# Editing a nanobody against bacterial HPr

The target is a bacterial phosphotransferase system HPr family protein.

Target sequence: MNTILSRTIIIENRLGLHARAAAKLVRLTTTFNSSVTLVYGDKAVNAKSILGLLMLAAPMGSQVEIQVEGPDAELALEKVEALFHNRFEEE

Starting nanobody, numbered sequentially rather than by an antibody scheme: QLQLVESGGGLVQAGGSLRLSCTASGSTYEMGWFRQGPGKEREFVAVIRWDGSSKYYVDSVKGRFTISRDNAKNTLYLQMNSLKSEDTAVYYCAAVSIDDASPIYWGKGTRVTVSS

Computed backbone of the complex, before any changes:
Amino acid sequence: MNTILSRTIIIENRLGLHARAAAKLVRLTTTFNSSVTLVYGDKAVNAKSILGLLMLAAPMGSQVEIQVEGPDAELALEKVEALFHNRFEEE
Amino acid sequence: QLQLVESGGGLVQAGGSLRLSCTASGSTYEMGWFRQGPGKEREFVAVIRWDGSSKYYVDSVKGRFTISRDNAKNTLYLQMNSLKSEDTAVYYCAAVSIDDASPIYWGKGTRVTVSS
Repeated sequence: MNTILSRTIIIENRLGLHARAAAKLVRLTTTFNSSVTLVYGDKAVNAKSILGLLMLAAPMGSQVEIQVEGPDAELALEKVEALFHNRFEEE
Repeated sequence: QLQLVESGGGLVQAGGSLRLSCTASGSTYEMGWFRQGPGKEREFVAVIRWDGSSKYYVDSVKGRFTISRDNAKNTLYLQMNSLKSEDTAVYYCAAVSIDDASPIYWGKGTRVTVSS
């Protein structure tokens, strides 16, 4: 039985989930064994796919749900949430 | 400067098949296909990681389209089966590198027309 951990966050960086932010997220998510999914509106994308993340098109101020499932899900969720709160190390 | 050249588009009847190709001038972390239908925005179709182990499709093409790549040739493929009129679009190859600051690289597109 696998538990899906989830957290809703608001995108705080000025340019939103654009190419460089997506690349930083993928660099982080690929270090975990858990699957990571981002949900925005009616779209859900693999957070280990740069092209998938760009199709999400989530701008600044968007509410995005982070869903994580797997052996290191708790750590993965913590780190991914922190990256969003740190504005992908951007303004 | 990564360059992408698509080929394989054309006119095909509904129910038919086409295979698109996209050759990249170098290695990529991820490659994918997008399409832009008449009067629509460019939409995601499919993506594949460099090692081929992770493939991801938009729901409307699952079971009909297969993405693959041949890294020895730096070539991305899209096998399109059971084509429908709503698949009519210009299909664009896209590629990214995880290690550089560059935006997504795009091909010029290849036109697919599905007639009923």

Every structure and binding effect described here is computed, not measured.

## Trial 1: Val47Thr

Val47Thr outperforms the starting nanobody in silico and becomes the baseline. Both side chains rest against target Leu51, but threonine swaps a methyl for a hydroxyl while keeping the branched shape. The pose shifts: binder Tyr56 gains a hydrogen bond to the backbone of target Asn46, and binder Ile104 leaves target Leu51 and Leu54. The benefit may come from this repositioning.

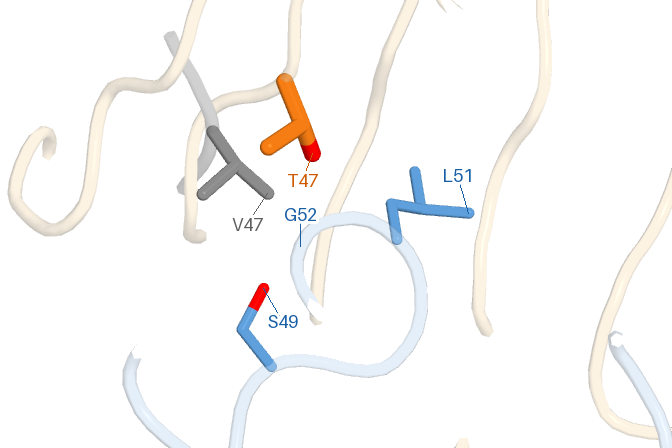
Val47Thr, with the old side chain in gray, the new one in orange, and target Ser49, Leu51 and Gly52 in blue. In every panel, a dashed line is a polar contact in that particular model; the discussion ignores those that don't recur across predictions.

## Trial 2: Thr47Gln

With Thr47Gln, predicted affinity falls, so Thr47 stays. Threonine lies against target Leu51, whereas the glutamine variant cannot be placed reliably on the target. A longer polar side chain may fit poorly here, though there are no dependable contacts to confirm it.

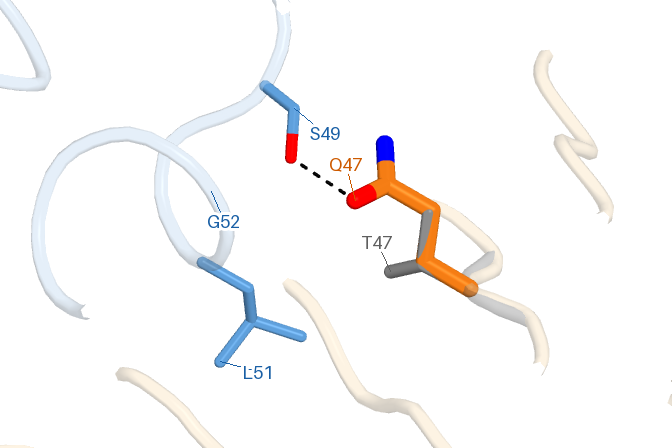
Thr47Gln near target Ser49, Leu51 and Gly52, with the old binder overlaid on the new pose.

## Trial 3: Arg49Met, Ala101Leu and Ser102Gln

Arg49Met, Ala101Leu and Ser102Gln arrive together, and the modelled interaction gets stronger. All three are carried forward.

The old residues make marginal contact at most. Now binder Met49 lies against target Lys48 and Ser49, binder Leu101 reaches target Val26 and Arg27, and binder Gln102 meets target Arg20. Nearby, binder Tyr29 and Glu30 gain contact with target Ile50, although the hydrogen bond gained in trial 1 disappears. Fuller packing plausibly explains the gain, but this trial alone cannot divide the credit.

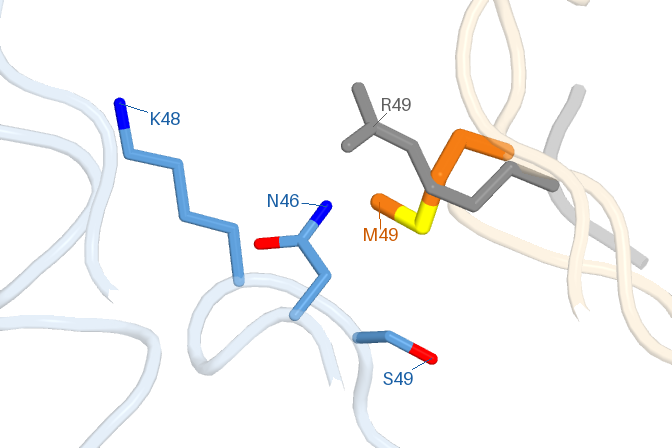
Arg49Met beside target Asn46, Lys48 and Ser49.

## Trial 4: Met49Arg

The reversal Met49Arg is predicted to be strongly deleterious, which singles out Met49 as important to the baseline. Arginine only grazes target Lys48, where methionine fits against both that lysine and target Ser49. A neutral, flexible side chain can lie along lysine's hydrocarbon stem, while arginine probably suffers from their shared positive charge. Methionine stays.

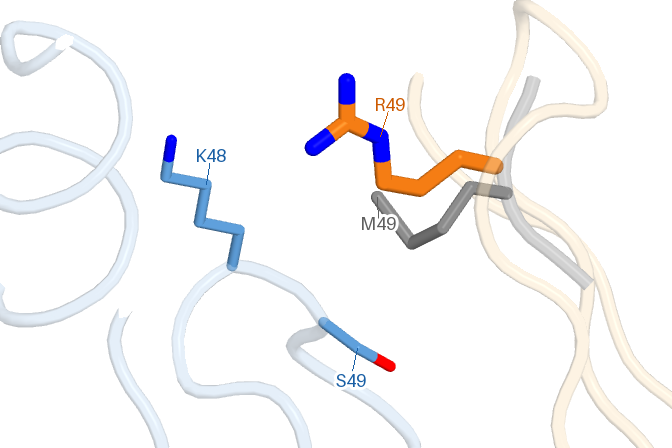
Met49Arg with target Lys48 and Ser49.

## Trial 5: Gly52Ser and Ile98Val

Pairing Gly52Ser with Ile98Val makes predicted affinity rise, and both join the baseline. Neither position touches the target consistently, before or after. Instead, binder Leu101 trades target Arg27 for the nonpolar Ala23 and Ile50. Those neighbors should suit leucine, but the effect appears indirect and cannot be assigned to either edit.

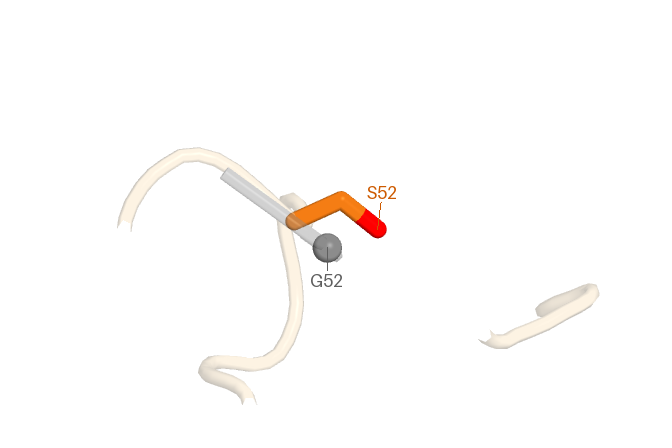
Gly52Ser, with no target residue near enough to draw.

## Trial 6: Ser53Gly

Ser53Gly is predicted to be beneficial and is kept. Neither residue has a lasting contact with the target, and binder Ser54 loses its hydrogen bond to target Asn46. Glycine may let the loop adopt a more comfortable shape, but the contacts do not explain the result.

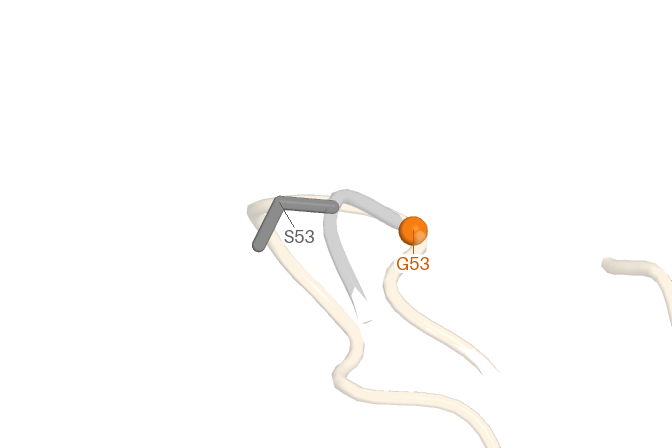
Ser53Gly, with no target residue within drawing distance.

## Trial 7: Tyr29Val

Tyr29Val underperforms the baseline by a wide margin in silico and is dropped. Tyrosine spans target Val26, Thr30 and Ile50 and hydrogen bonds to the backbone of target Lys48. Valine, shorter and without a hydroxyl, merely brushes Ile50. The pose shifts, and new contacts from binder Phe34, Ile104 and Trp106 to target Met55 apparently fail to compensate.

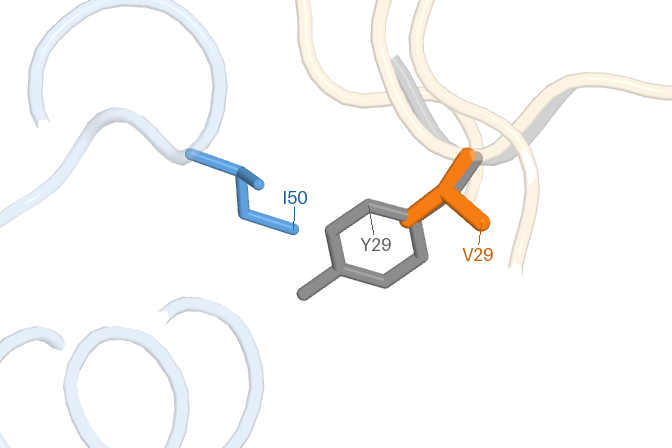
Tyr29Val and target Ile50, with the old binder superimposed on the new pose.

## Trial 8: Ser54Glu

Ser54Glu leaves predicted affinity about the same, and the baseline keeps serine. Glutamate turns a glancing contact with target Asn46 into a hydrogen bond. The cost of pulling water away from a charged group may cancel what that bond offers.

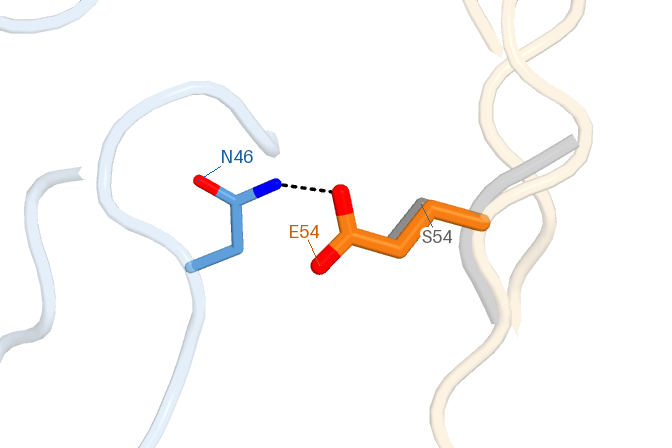
Ser54Glu next to target Asn46.

## Trial 9: Ala94Val

Ala94Val is predicted to be neutral and is not adopted. Valine presses against target Leu51, which alanine hardly reaches, but binder Phe34 and Ile104 lose contact with that same leucine. The extra bulk seems to redistribute packing without adding to it.

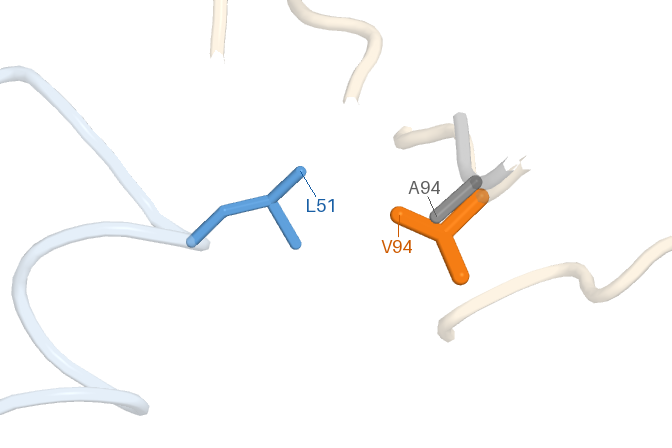
Ala94Val beside target Leu51.

## Trial 10: Met49Glu

After Met49Glu, the modelled interaction gets much weaker, so Met49 remains. Glutamate might look like a partner for target Lys48, yet it forms no stable contact, and methionine's packing against target Lys48 and Ser49 is lost. With both charges faring poorly, this position appears to depend on nonpolar contact.

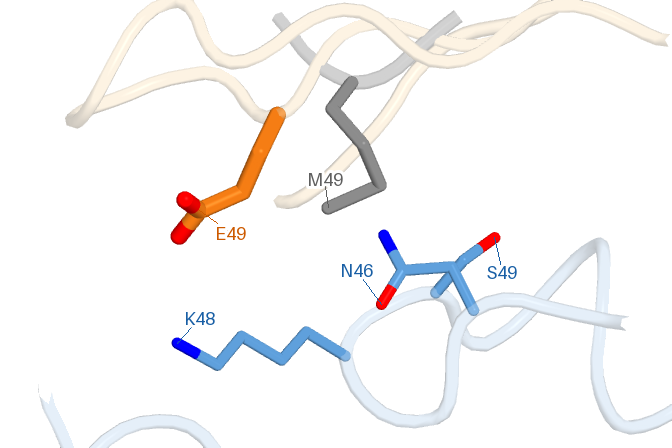
Met49Glu with target Asn46, Lys48 and Ser49.

## Trial 11: Leu101Lys

Leu101Lys underperforms in silico and is set aside. Leucine covers target Ala23, Val26 and Ile50, while lysine finds no consistent partner, probably because its charge is ill suited to that hydrophobic patch. The neighboring binder Gln102 also loses touch with target Arg20.

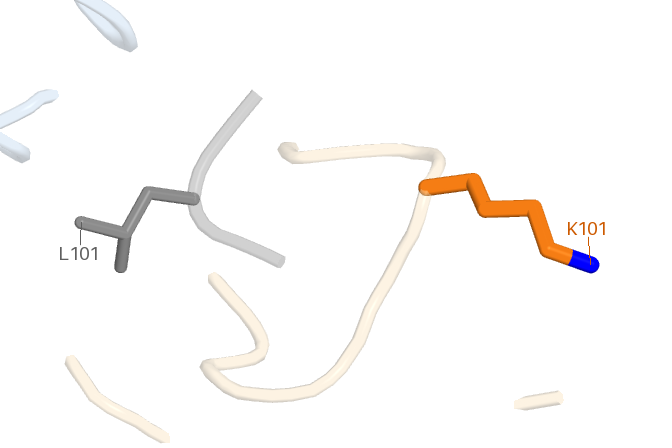
Leu101Lys, with the old binder overlaid on the new pose and no target residue close enough to show.

## Trial 12: Thr47Tyr

With Thr47Tyr, predicted affinity falls sharply, and threonine is retained. Tyrosine keeps the contact with target Leu51 and adds target Ser49 and Gly52. However, binder Phe44 comes away from Leu51, and binder Tyr56 from target Val45. The large ring may crowd its neighbors out of position, so a residue can touch more of the target while the design does worse.

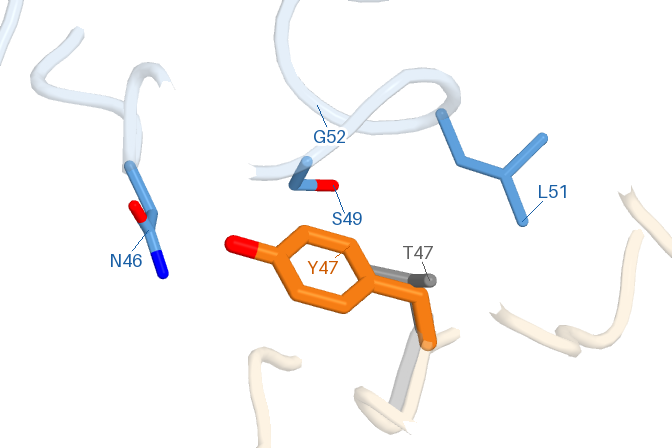
Thr47Tyr among target Asn46, Ser49, Leu51 and Gly52.

## Trial 13: Ile104Val

Ile104Val leaves the modelled interaction essentially unchanged, and the baseline stands. The shorter valine still meets target Leu51 but no longer reaches target Leu54, suggesting that the latter contact contributes little.

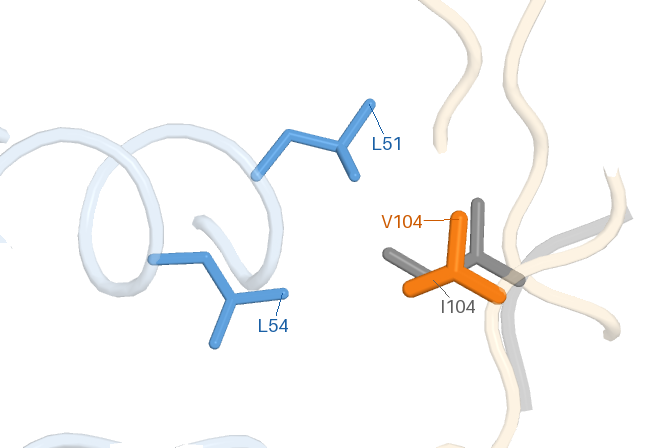
Ile104Val with target Leu51 and Leu54.

## Trial 14: Gly32Tyr

Gly32Tyr is predicted to be highly deleterious and is discarded. Glycine sits just within reach of target Leu51, and with tyrosine no trustworthy binding pose emerges. Glycine's lack of a side chain probably leaves room for that leucine, room that an aromatic ring would fill.

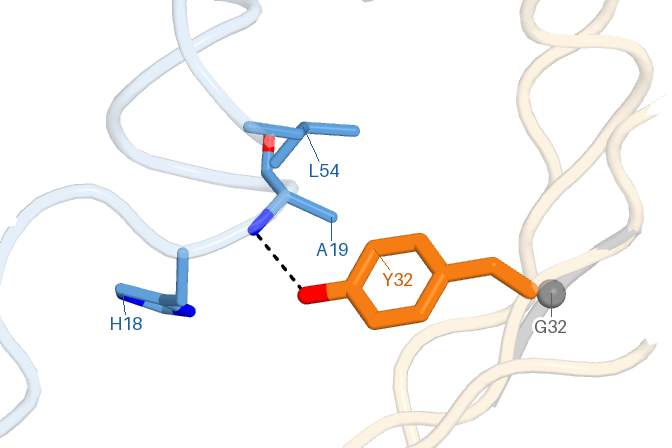
Gly32Tyr near target His18, Ala19 and Leu54, with the old binder superimposed on the new pose.

## Trial 15: Gly32Arg and Thr47Val

Together, Gly32Arg and Thr47Val greatly underperform in silico, and neither is kept. Both baseline residues border target Leu51, but the variant's placement is too uncertain to read contacts from. Bulk at binder position 32 is a likely culprit given trial 14, although valine also trails threonine in trial 1, and the two effects are not separated.

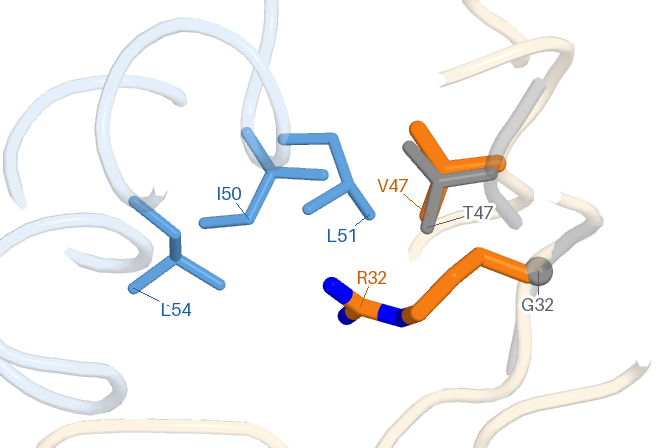
Gly32Arg and Thr47Val near target Ile50, Leu51 and Leu54, with the old binder overlaid on the new pose.

## Trial 16: Tyr29Arg

Tyr29Arg makes the modelled interaction far weaker, so tyrosine stays. Arginine preserves the hydrogen bond to the backbone of target Lys48 but gives up the packing against target Val26, Thr30 and Ile50. Binder Met49 also loses contact with Lys48. Read alongside Tyr29Val, this suggests that the ring matters and the hydrogen bond alone is insufficient.

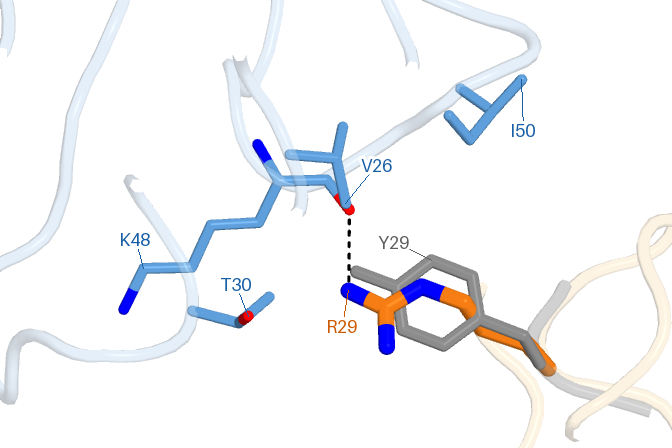
Tyr29Arg with target Val26, Thr30, Lys48 and Ile50.

## Trial 17: Thr47Ser and Ile104Leu

When Thr47Ser and Ile104Leu are combined, predicted affinity falls steeply, and the baseline is unchanged. Both new residues still touch target Leu51, but binder Leu104 misses target Leu54. Binder Leu101 moves from target Val26 to Arg27, which also gains a hydrogen bond to the backbone of binder Asp100. Both edits remove branching next to the backbone, which may loosen the fit, but the contacts do not explain so large a drop, and neither edit can be blamed alone.

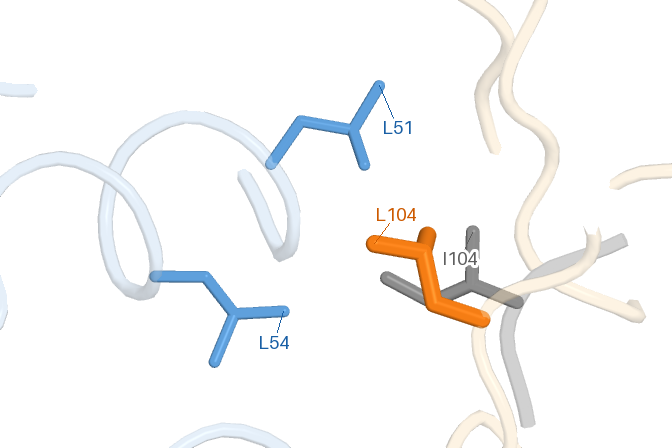
Ile104Leu beside target Leu51 and Leu54.

## The final design

The best design is the baseline set in trial 6, which far outperforms the starting nanobody in silico and has a confidently predicted interface. It carries Val47Thr, Arg49Met, Gly52Ser, Ser53Gly, Ile98Val, Ala101Leu and Ser102Gln.

Final sequence: QLQLVESGGGLVQAGGSLRLSCTASGSTYEMGWFRQGPGKEREFVATIMWDSGSKYYVDSVKGRFTISRDNAKNTLYLQMNSLKSEDTAVYYCAAVSVDDLQPIYWGKGTRVTVSS

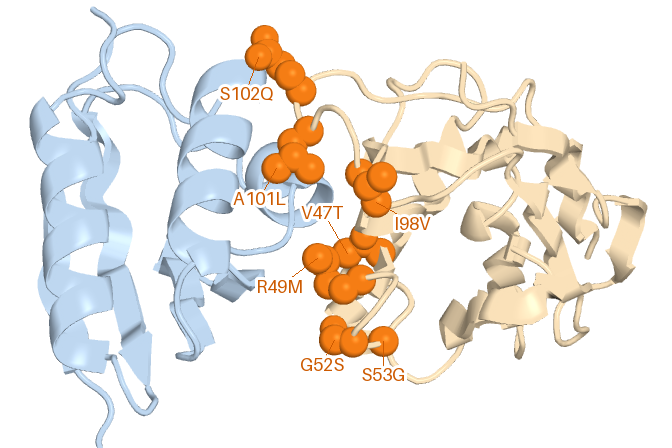
The whole final complex, with the target in pale blue, the binder in pale orange and side chains that differ from the start as orange spheres.

## What this target wants from a binder

The predictions favor a snug, largely hydrophobic cradle around target Ile50 and Leu51. Binder Phe34, Phe44, Thr47, Val96 and Ile104 surround the leucine, while binder Glu30, never varied here, hydrogen bonds to target Ser49 and the backbone of Ile50 and Leu51. Within that cradle, glycine is preferred at 32 and compact threonine at 47, and 104 accepts isoleucine or valine.

Around it, the predictions favor tyrosine at binder position 29, supplying both a ring and a hydrogen bond, methionine at 49 against target Lys48 and Ser49, and leucine at 101 on target Ala23, Val26 and Ile50. Binder Gln102 extends the interface to target Ala19 and Arg20, though its own contribution is untested. Away from the interface, glycine is favored at binder position 53.

The binder changes to avoid, by these predictions, are charge at 49 or 101, loss of the ring at 29, and long or bulky side chains at 32 or 47. An extra hydrogen bond or contact, as at 54 and 94, need not raise predicted affinity.